Biochemist: The target is a DUF3240 domain-containing protein from the Rhizobium/Agrobacterium group: MTHLIEILLPVTETFGQAVLGDIRSELTHRFGGVTLHVNAPAEGLWKDGREVETDSIVVVEVMTDEIDRGWWANYRKALEQRFSQEEIVIRASQVERL

The starting nanobody, numbered sequentially, is: EVQLVESGGGLVQAGGFLRLSCELRGSTFSGYFMAWFRQAPGKEREFVAGMGFTTEYAEFVKGRFTISRDNAKSTVYLQMSSLKPEDTAIYFCARAFFPDPDNPEDGFLYWGRGTQVTVSS

Computed backbone of the complex, before any changes:
């Protein structure tokens, strides 16, 4: 019945912060609220000894009772253009709101 | 710092054509919905055309006006043809939230200063 929408964004200290602000405003306007999670950069070493560059991912969350798949498909494409990415991940899961 | 700069307005005879341009400066252009509105003296501002991943036209201008964009130039255009005296207005460019076109009330964050279009008989 209630869905949690998660949007994974490649935001860095020097890239994407203004666009992230726009996304917050847009989704707040359409859905009434959003939650942002800033994941810690991933650190690690490949098992072949190669060093791994750190990454940052912001997860934007929206809760909604209905999913307009056409709207979300178009929104994903818009985000891909804003971030110059071939693919932006948007995923949905069912949740119970207590 | 975000600026929308319209140009291309002017005086034209009925039946004529004009091409309006709007350049976005100081912000990202690709992936945003861009729109044209107009306001005649003594009337409320009204939606004319908008373009993002969908393209929308007001009923009164459908078939006469074409919206287009050039992301490399951060510019949206309105090609107007078959102009009528009732098209006389100030034309405004706007950048919106990713909007629902069926809800025209307050989804637009940035507005240009407008460009005058005058259509004489």
């Amino acid at each position: 019945m209630t869905h949690l929408i998660e949007i994974l964004l490649p935001v860095t200290e020097t890239f994407g912060q203004a666009v992230l602000g726009d996304i917050r405003s847009e989704l707040t306007h359409r859905f009434g609220g959003v939650t942002l999670h800033v994941n810690a950069p991933a650190e690690g070493l490949w098992k072949d000894g190669r060093e791994v560059e750190t990454d940052s991912i912001v997860v934007v969350e929206v809760m909604t009772d209905e999913i307009d798949r056409g709207w979300w498909a178009n929104y994903r494409k818009a985000l891909e253009q804003r971030f110059s990415q071939e693919e932006i991940v948007i995923r949905a899961s069912q949740v119970e709101r207590l | 710092e975000v600026q929308l700069v319209e140009s291309g307005g002017g005086l034209v005879q009925a039946g004529g054509f004009l091409r309006l341009s709007c350049e976005l400066r100081g912000s990202t252009f690709s992936g945003y919905f861009m729109a044209w509105f107009r306001q005649a003296p003594g009337k409320e501002r009204e939606f004319v055309a908008g373009m993002g991943f969908t393209t929308e036209y007001a009923e009164f201008v459908k078939g006469r006006f074409t919206i287009s964009r050039d992301n490399a130039k951060s510019t949206v255009y309105l090609q107007m043809s078959s102009l009528k005296p009732e098209d006389t207005a100030i034309y405004f460019c706007a950048r919106a939230f990713f909007p629902d076109p069926d809800n025209p009330e307050d989804g637009f964050l940035y507005w240009g200063r407008g460009t005058q279009v005058t259509v004489s008989s």

Structural biologist: All structures and binding outcomes here are computed, not measured.

Biochemist: Is the F97L, G107D variant predicted to bind more strongly?

Structural biologist: No, far more weakly. In the binder's CDR3, F97 lies against target S25, E26 and H29, while G107 grazes H29. The variant has no reliable pose, so neither substitution can be singled out. The starting design remains our template.

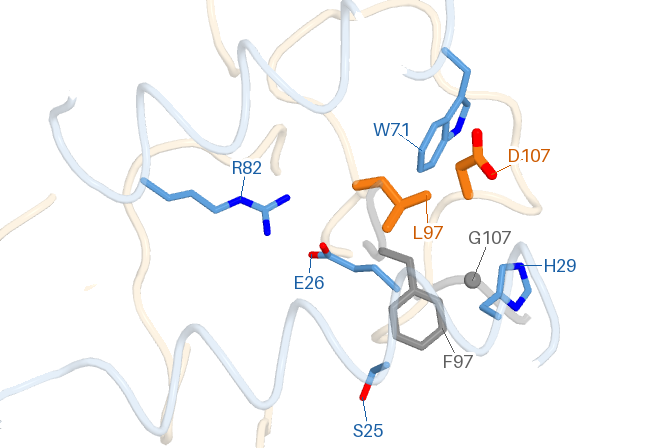
F97L and G107D with target S25, E26 and H29, showing old side chains gray, new ones orange and target residues blue. Here and below, any dashes link polar atoms that lie close in one sampled model; the description keeps to bonds found in a majority of the models.

Biochemist: I only have budget for improvements. Does T28I with F33A qualify?

Structural biologist: It does; predicted binding rises, making this the template. In CDR1, binder T28 brushes target V19 and R82; isoleucine also reaches F15, perhaps suiting that hydrophobic spot. Position 33 makes no stable contact either way. Binder F53 shifts from target K77, A78 and Q81 to W71 and Y75. Either substitution could be responsible.

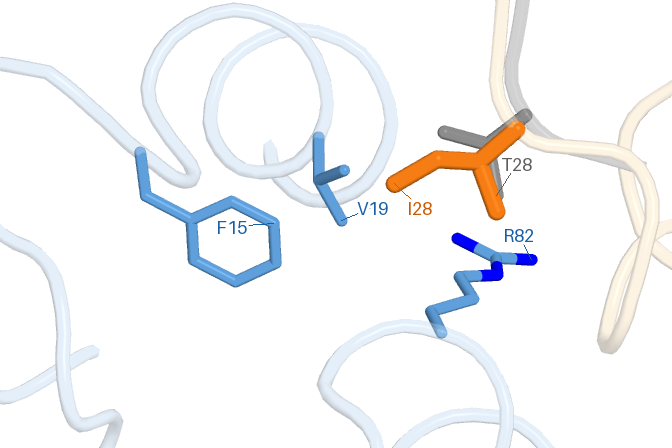
T28I with target F15, V19 and R82.

Biochemist: With S30Q, Y32D and G107H, would the binder hold on more firmly?

Structural biologist: No, far less firmly in the prediction, with no dependable pose. Binder S30 and G107 contribute little contact, but Y32 hydrogen-bonds to target D22 and packs against D22 and R82. Aspartate there would remove the ring and put like charges together, a plausible cause.

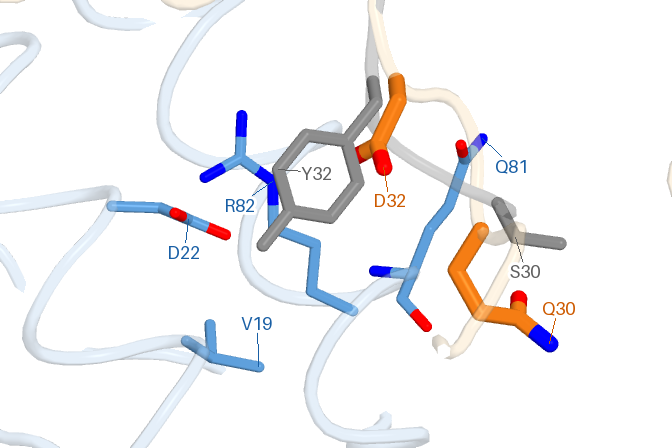
Y32D and S30Q with target D22, Q81 and R82.

Biochemist: Should F97L and G107D go into affinity maturation on this template?

Structural biologist: Yes; predicted binding improves, and we keep both. Binder L97 only skims target E26, and D107 has no stable partner. However, binder F98 trades target Y75 for H29, while P99 gains E26 and Y75, suggesting that CDR3 resettles. The same pair fares badly without T28I and F33A, so background matters.

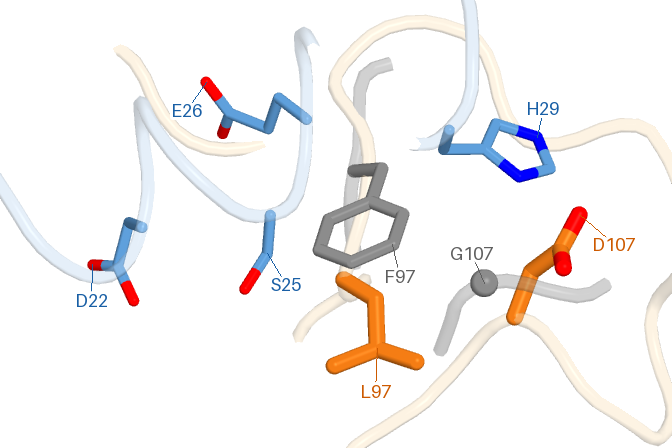
F97L and G107D with target S25, E26 and H29.

Biochemist: Does the S30D, L97G variant bind more strongly?

Structural biologist: No, it is predicted to bind far more weakly, without a trustworthy pose. Binder S30 rests against target Q81, and L97 lightly touches E26. Adding charge to CDR1 or loosening CDR3 with glycine might hurt, but these modest contacts don't explain so large a loss.

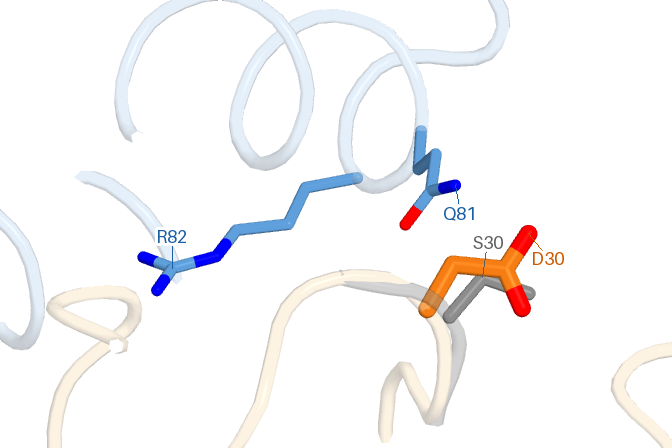
S30D with target Q81 and R82.

Biochemist: Do G31K and F53L earn a place in the budget?

Structural biologist: No; predicted binding plummets, and no convincing pose emerges. The backbone of binder G31 hydrogen-bonds to target Q81 and R82, a close approach that may leave no room for lysine. Leucine also replaces the CDR2 ring lying against target W71, N74 and Y75.

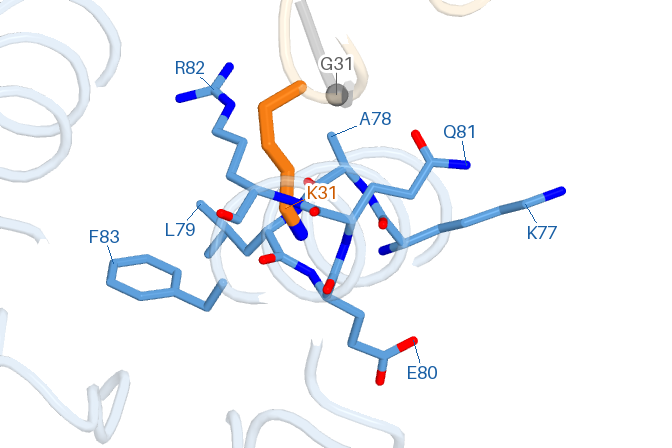
G31K with target A78, Q81 and R82.

Biochemist: Would F53S, F98G and L109D give a firmer grip?

Structural biologist: Yes, firmer in the prediction, so all three join the template. Binder S53 retains only target N74. G98 swaps the ring's packing on target E26 and H29 for a backbone hydrogen bond to E26, and binder L97 now packs against S25, E26 and H29. CDR3 position 109 stays out of contact.

Some contacts disappear, including binder D100's salt bridge to target R30. Shedding two rings may let the loops sit better against the helices, though no substitution is isolated.

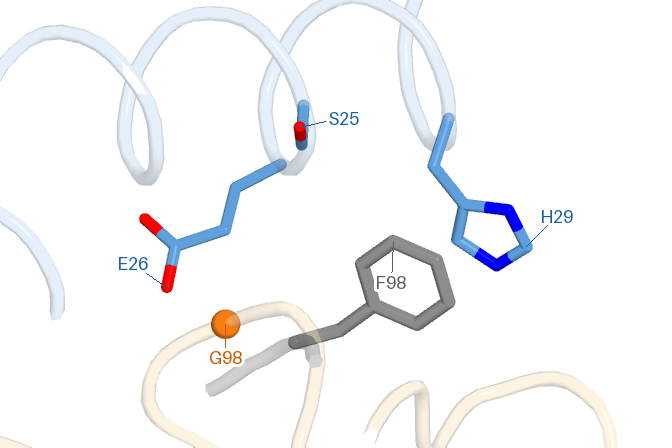
F98G with target S25, E26 and H29.

Biochemist: Should G31R and D107Y go forward?

Structural biologist: No; predicted binding suffers badly. In the template, binder G31 bonds to target Q81 and R82, and D107 now hydrogen-bonds to H29. The variant docks differently: R31 meets target V19 and forms a salt bridge with D22, while Y107 lies against G70, W71 and N74. These attractive new contacts apparently cannot replace the old arrangement.

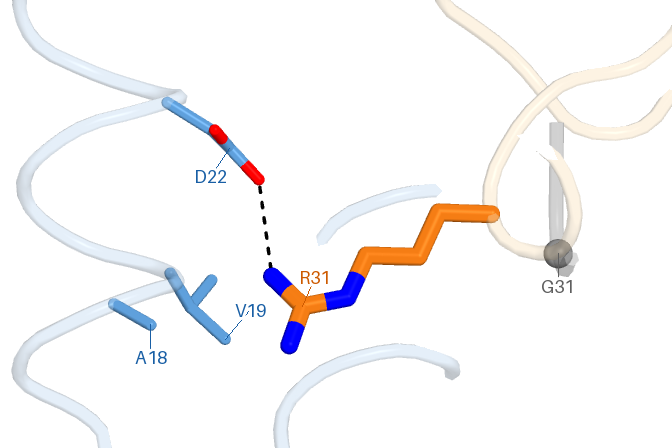
G31R with target A18, V19 and D22.

Biochemist: Is stronger binding expected from S30L, G98T and D106S?

Structural biologist: No, much weaker, with no reliable pose. Binder S30 and CDR3's D106 barely reach the target, whereas G98 supplies the backbone bond to target E26. A branched threonine might disturb that backbone geometry.

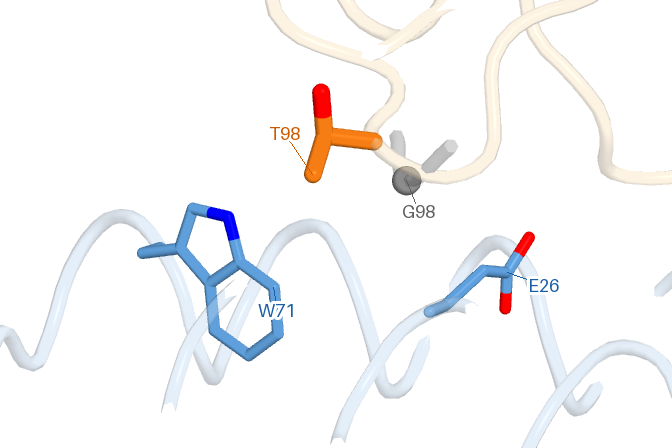
G98T with target E26 and W71.

Biochemist: Does R95N with P99V qualify for my budget?

Structural biologist: It doesn't; computed binding drops steeply, and the pose is uncertain. In CDR3, binder R95 forms a salt bridge with target D22, which short, neutral asparagine cannot reproduce. Valine also replaces the proline nestled against target W71, N74 and Y75. Either loss could matter.

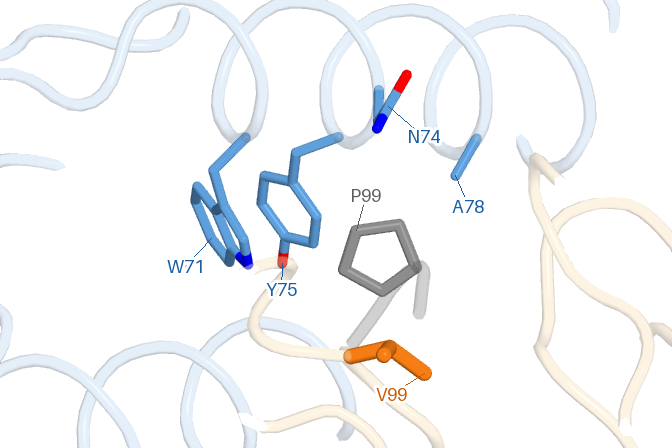
P99V with target W71, N74 and Y75.

Biochemist: Had G31S and R95K been chosen, would the hold be firmer?

Structural biologist: No, far looser in the prediction, and the pose changes. Binder S31 hydrogen-bonds to target Q81, but the link to R82 is gone. K95 makes no lasting contact, where arginine pairs with target D22. Keeping the positive charge is not enough in this combination.

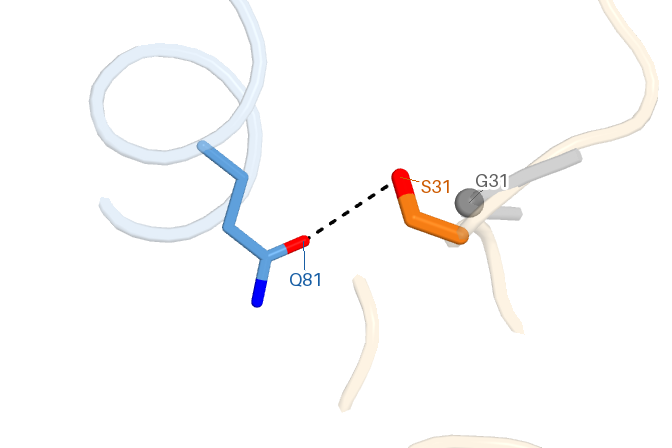
G31S with target Q81.

Biochemist: Should S53F and D107W enter maturation?

Structural biologist: No; they severely undermine predicted binding, leaving no credible pose. Binder S53 touches target N74, and D107 hydrogen-bonds to H29. Earlier templates accommodate F53, so the trouble may be tryptophan's bulk replacing that polar contact, or a ring no longer fitting the resettled loops.

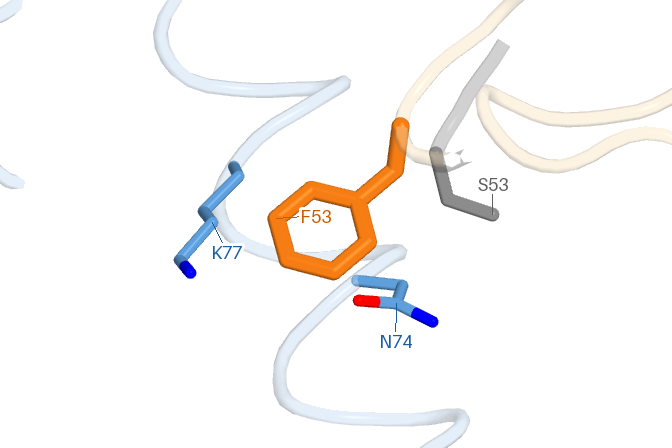
S53F with target N74 and K77.

Biochemist: Is the S27D, P99S, D106G variant predicted to bind more tightly?

Structural biologist: No, far less tightly, and its placement is unclear. Binder S27, in CDR1, grazes target D22, so aspartate could be repelled. Serine at 99 gives up proline's nonpolar ring against target W71 and Y75. Binder D106 only brushes H29.

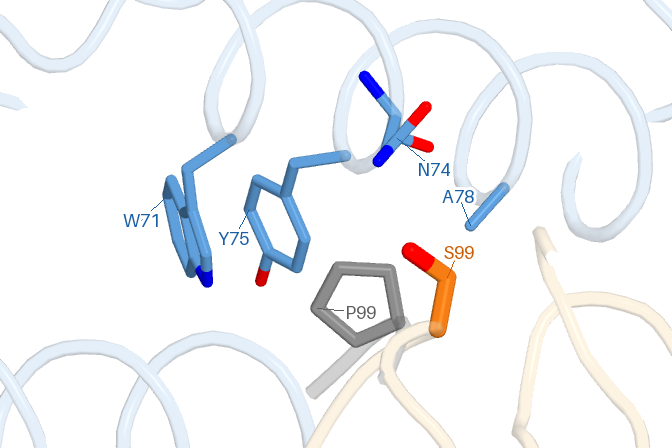
P99S with target W71, N74 and Y75.

Biochemist: Are A96G and P99G worth funding?

Structural biologist: No; predicted binding falls sharply, with no settled pose. Binder A96 hardly touches target E26, but P99 packs against W71, N74 and Y75. Two more glycines probably make CDR3 too flexible while stripping away that packing.

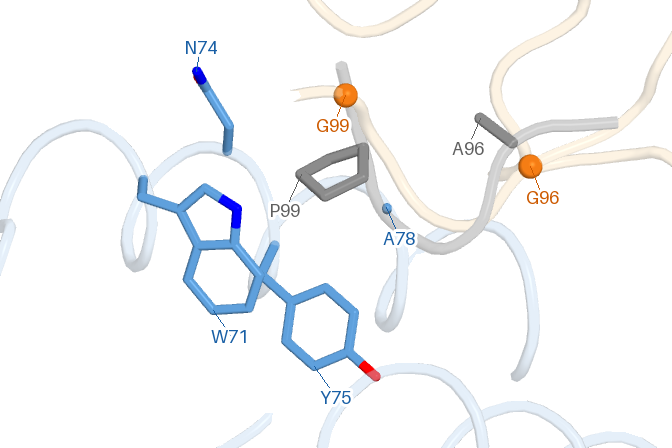
P99G and A96G with target W71, N74 and Y75.

Biochemist: Would S30R, S53T and D106T tighten the hold?

Structural biologist: No, the predicted hold is about the same, so the template stays. Binder R30 reaches further than serine, hydrogen-bonding to target S84 and the backbone of Q81 and R82. Binder T53 and D100 gain hydrogen bonds to target N74. However, T106 loses the faint H29 contact, and binder G98 loses its bond to E26. Gains and losses may cancel.

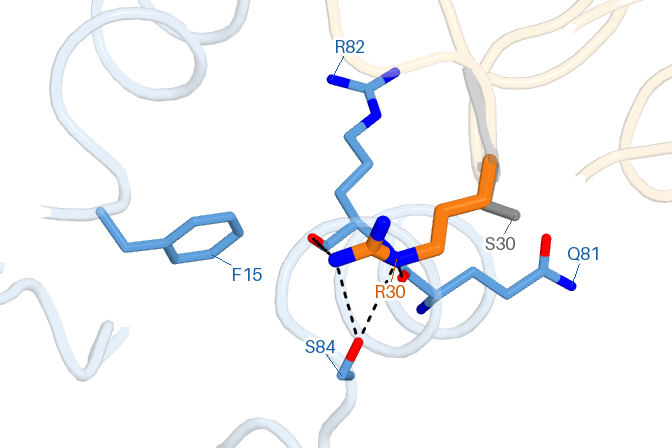
S30R with target Q81, R82 and S84.

Biochemist: Should G31S and S53G be carried into maturation?

Structural biologist: No; predicted binding is far worse, without a dependable pose. Even serine may crowd the approach of binder position 31 to target Q81 and R82, while glycine at 53 removes the side chain beside target N74.

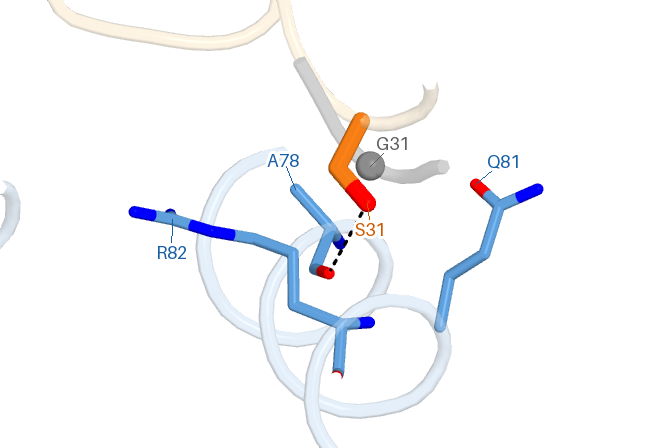
G31S with target A78, Q81 and R82.

Biochemist: Does the L97K, G98F variant look stronger?

Structural biologist: No, far weaker in the prediction, with no clear pose. Lysine puts a charge where binder L97 packs against target S25, E26 and H29. Phenylalanine may disrupt G98's backbone bond to E26, although earlier templates accept F98, so any clash would depend on context.

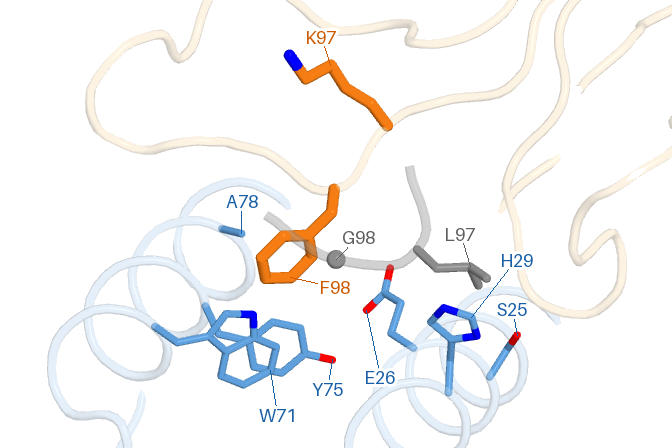
G98F and L97K with target S25, E26 and H29.

Biochemist: Do Y32Q, L97T and D100L make the budget?

Structural biologist: They don't; expected binding collapses, and no pose is convincing. Glutamine lacks binder Y32's ring against target D22 and R82, and threonine offers less nonpolar surface than L97 to S25, E26 and H29. CDR3's D100 only skims target W71 and N74, making it a less obvious suspect.

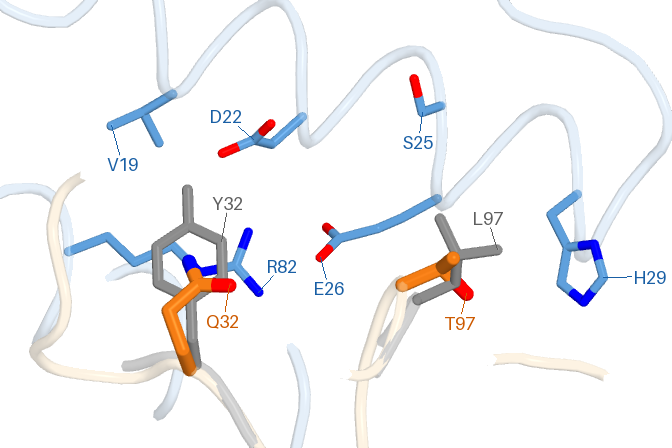
Y32Q and L97T with target D22, E26, H29 and R82.

Biochemist: Which design comes out best overall?

Structural biologist: The round seven template, carrying T28I, F33A, F53S, F97L, F98G, G107D and L109D. It has a confidently modelled interface and far better predicted binding than the start: EVQLVESGGGLVQAGGFLRLSCELRGSIFSGYAMAWFRQAPGKEREFVAGMGSTTEYAEFVKGRFTISRDNAKSTVYLQMSSLKPEDTAIYFCARALGPDPDNPEDDFDYWGRGTQVTVSS

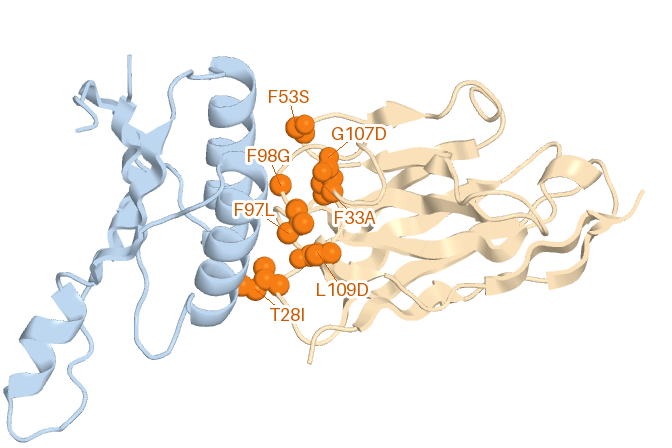
The final complex, with the target pale blue, the binder pale orange and side chains that differ from the start as orange spheres.

Biochemist: What does this target want from a binder?

Structural biologist: The predictions favor a close fit to its helices. In CDR1, that means glycine at binder position 31, bonding through its backbone to target Q81 and R82, and tyrosine at 32 against D22 and R82. In CDR2, a small polar side chain at 53 suits target N74.

In CDR3, they favor arginine at 95 for target D22, leucine at 97 against S25, E26 and H29, glycine at 98 bonding to E26, proline at 99 against W71, N74 and Y75, and aspartate at 107 for H29.

They argue against any side chain at 31, replacing Y32, R95 or P99, polar residues or glycine at 97, and aromatics at 107. Since every round combines substitutions, these preferences are inferences, best judged against the whole template.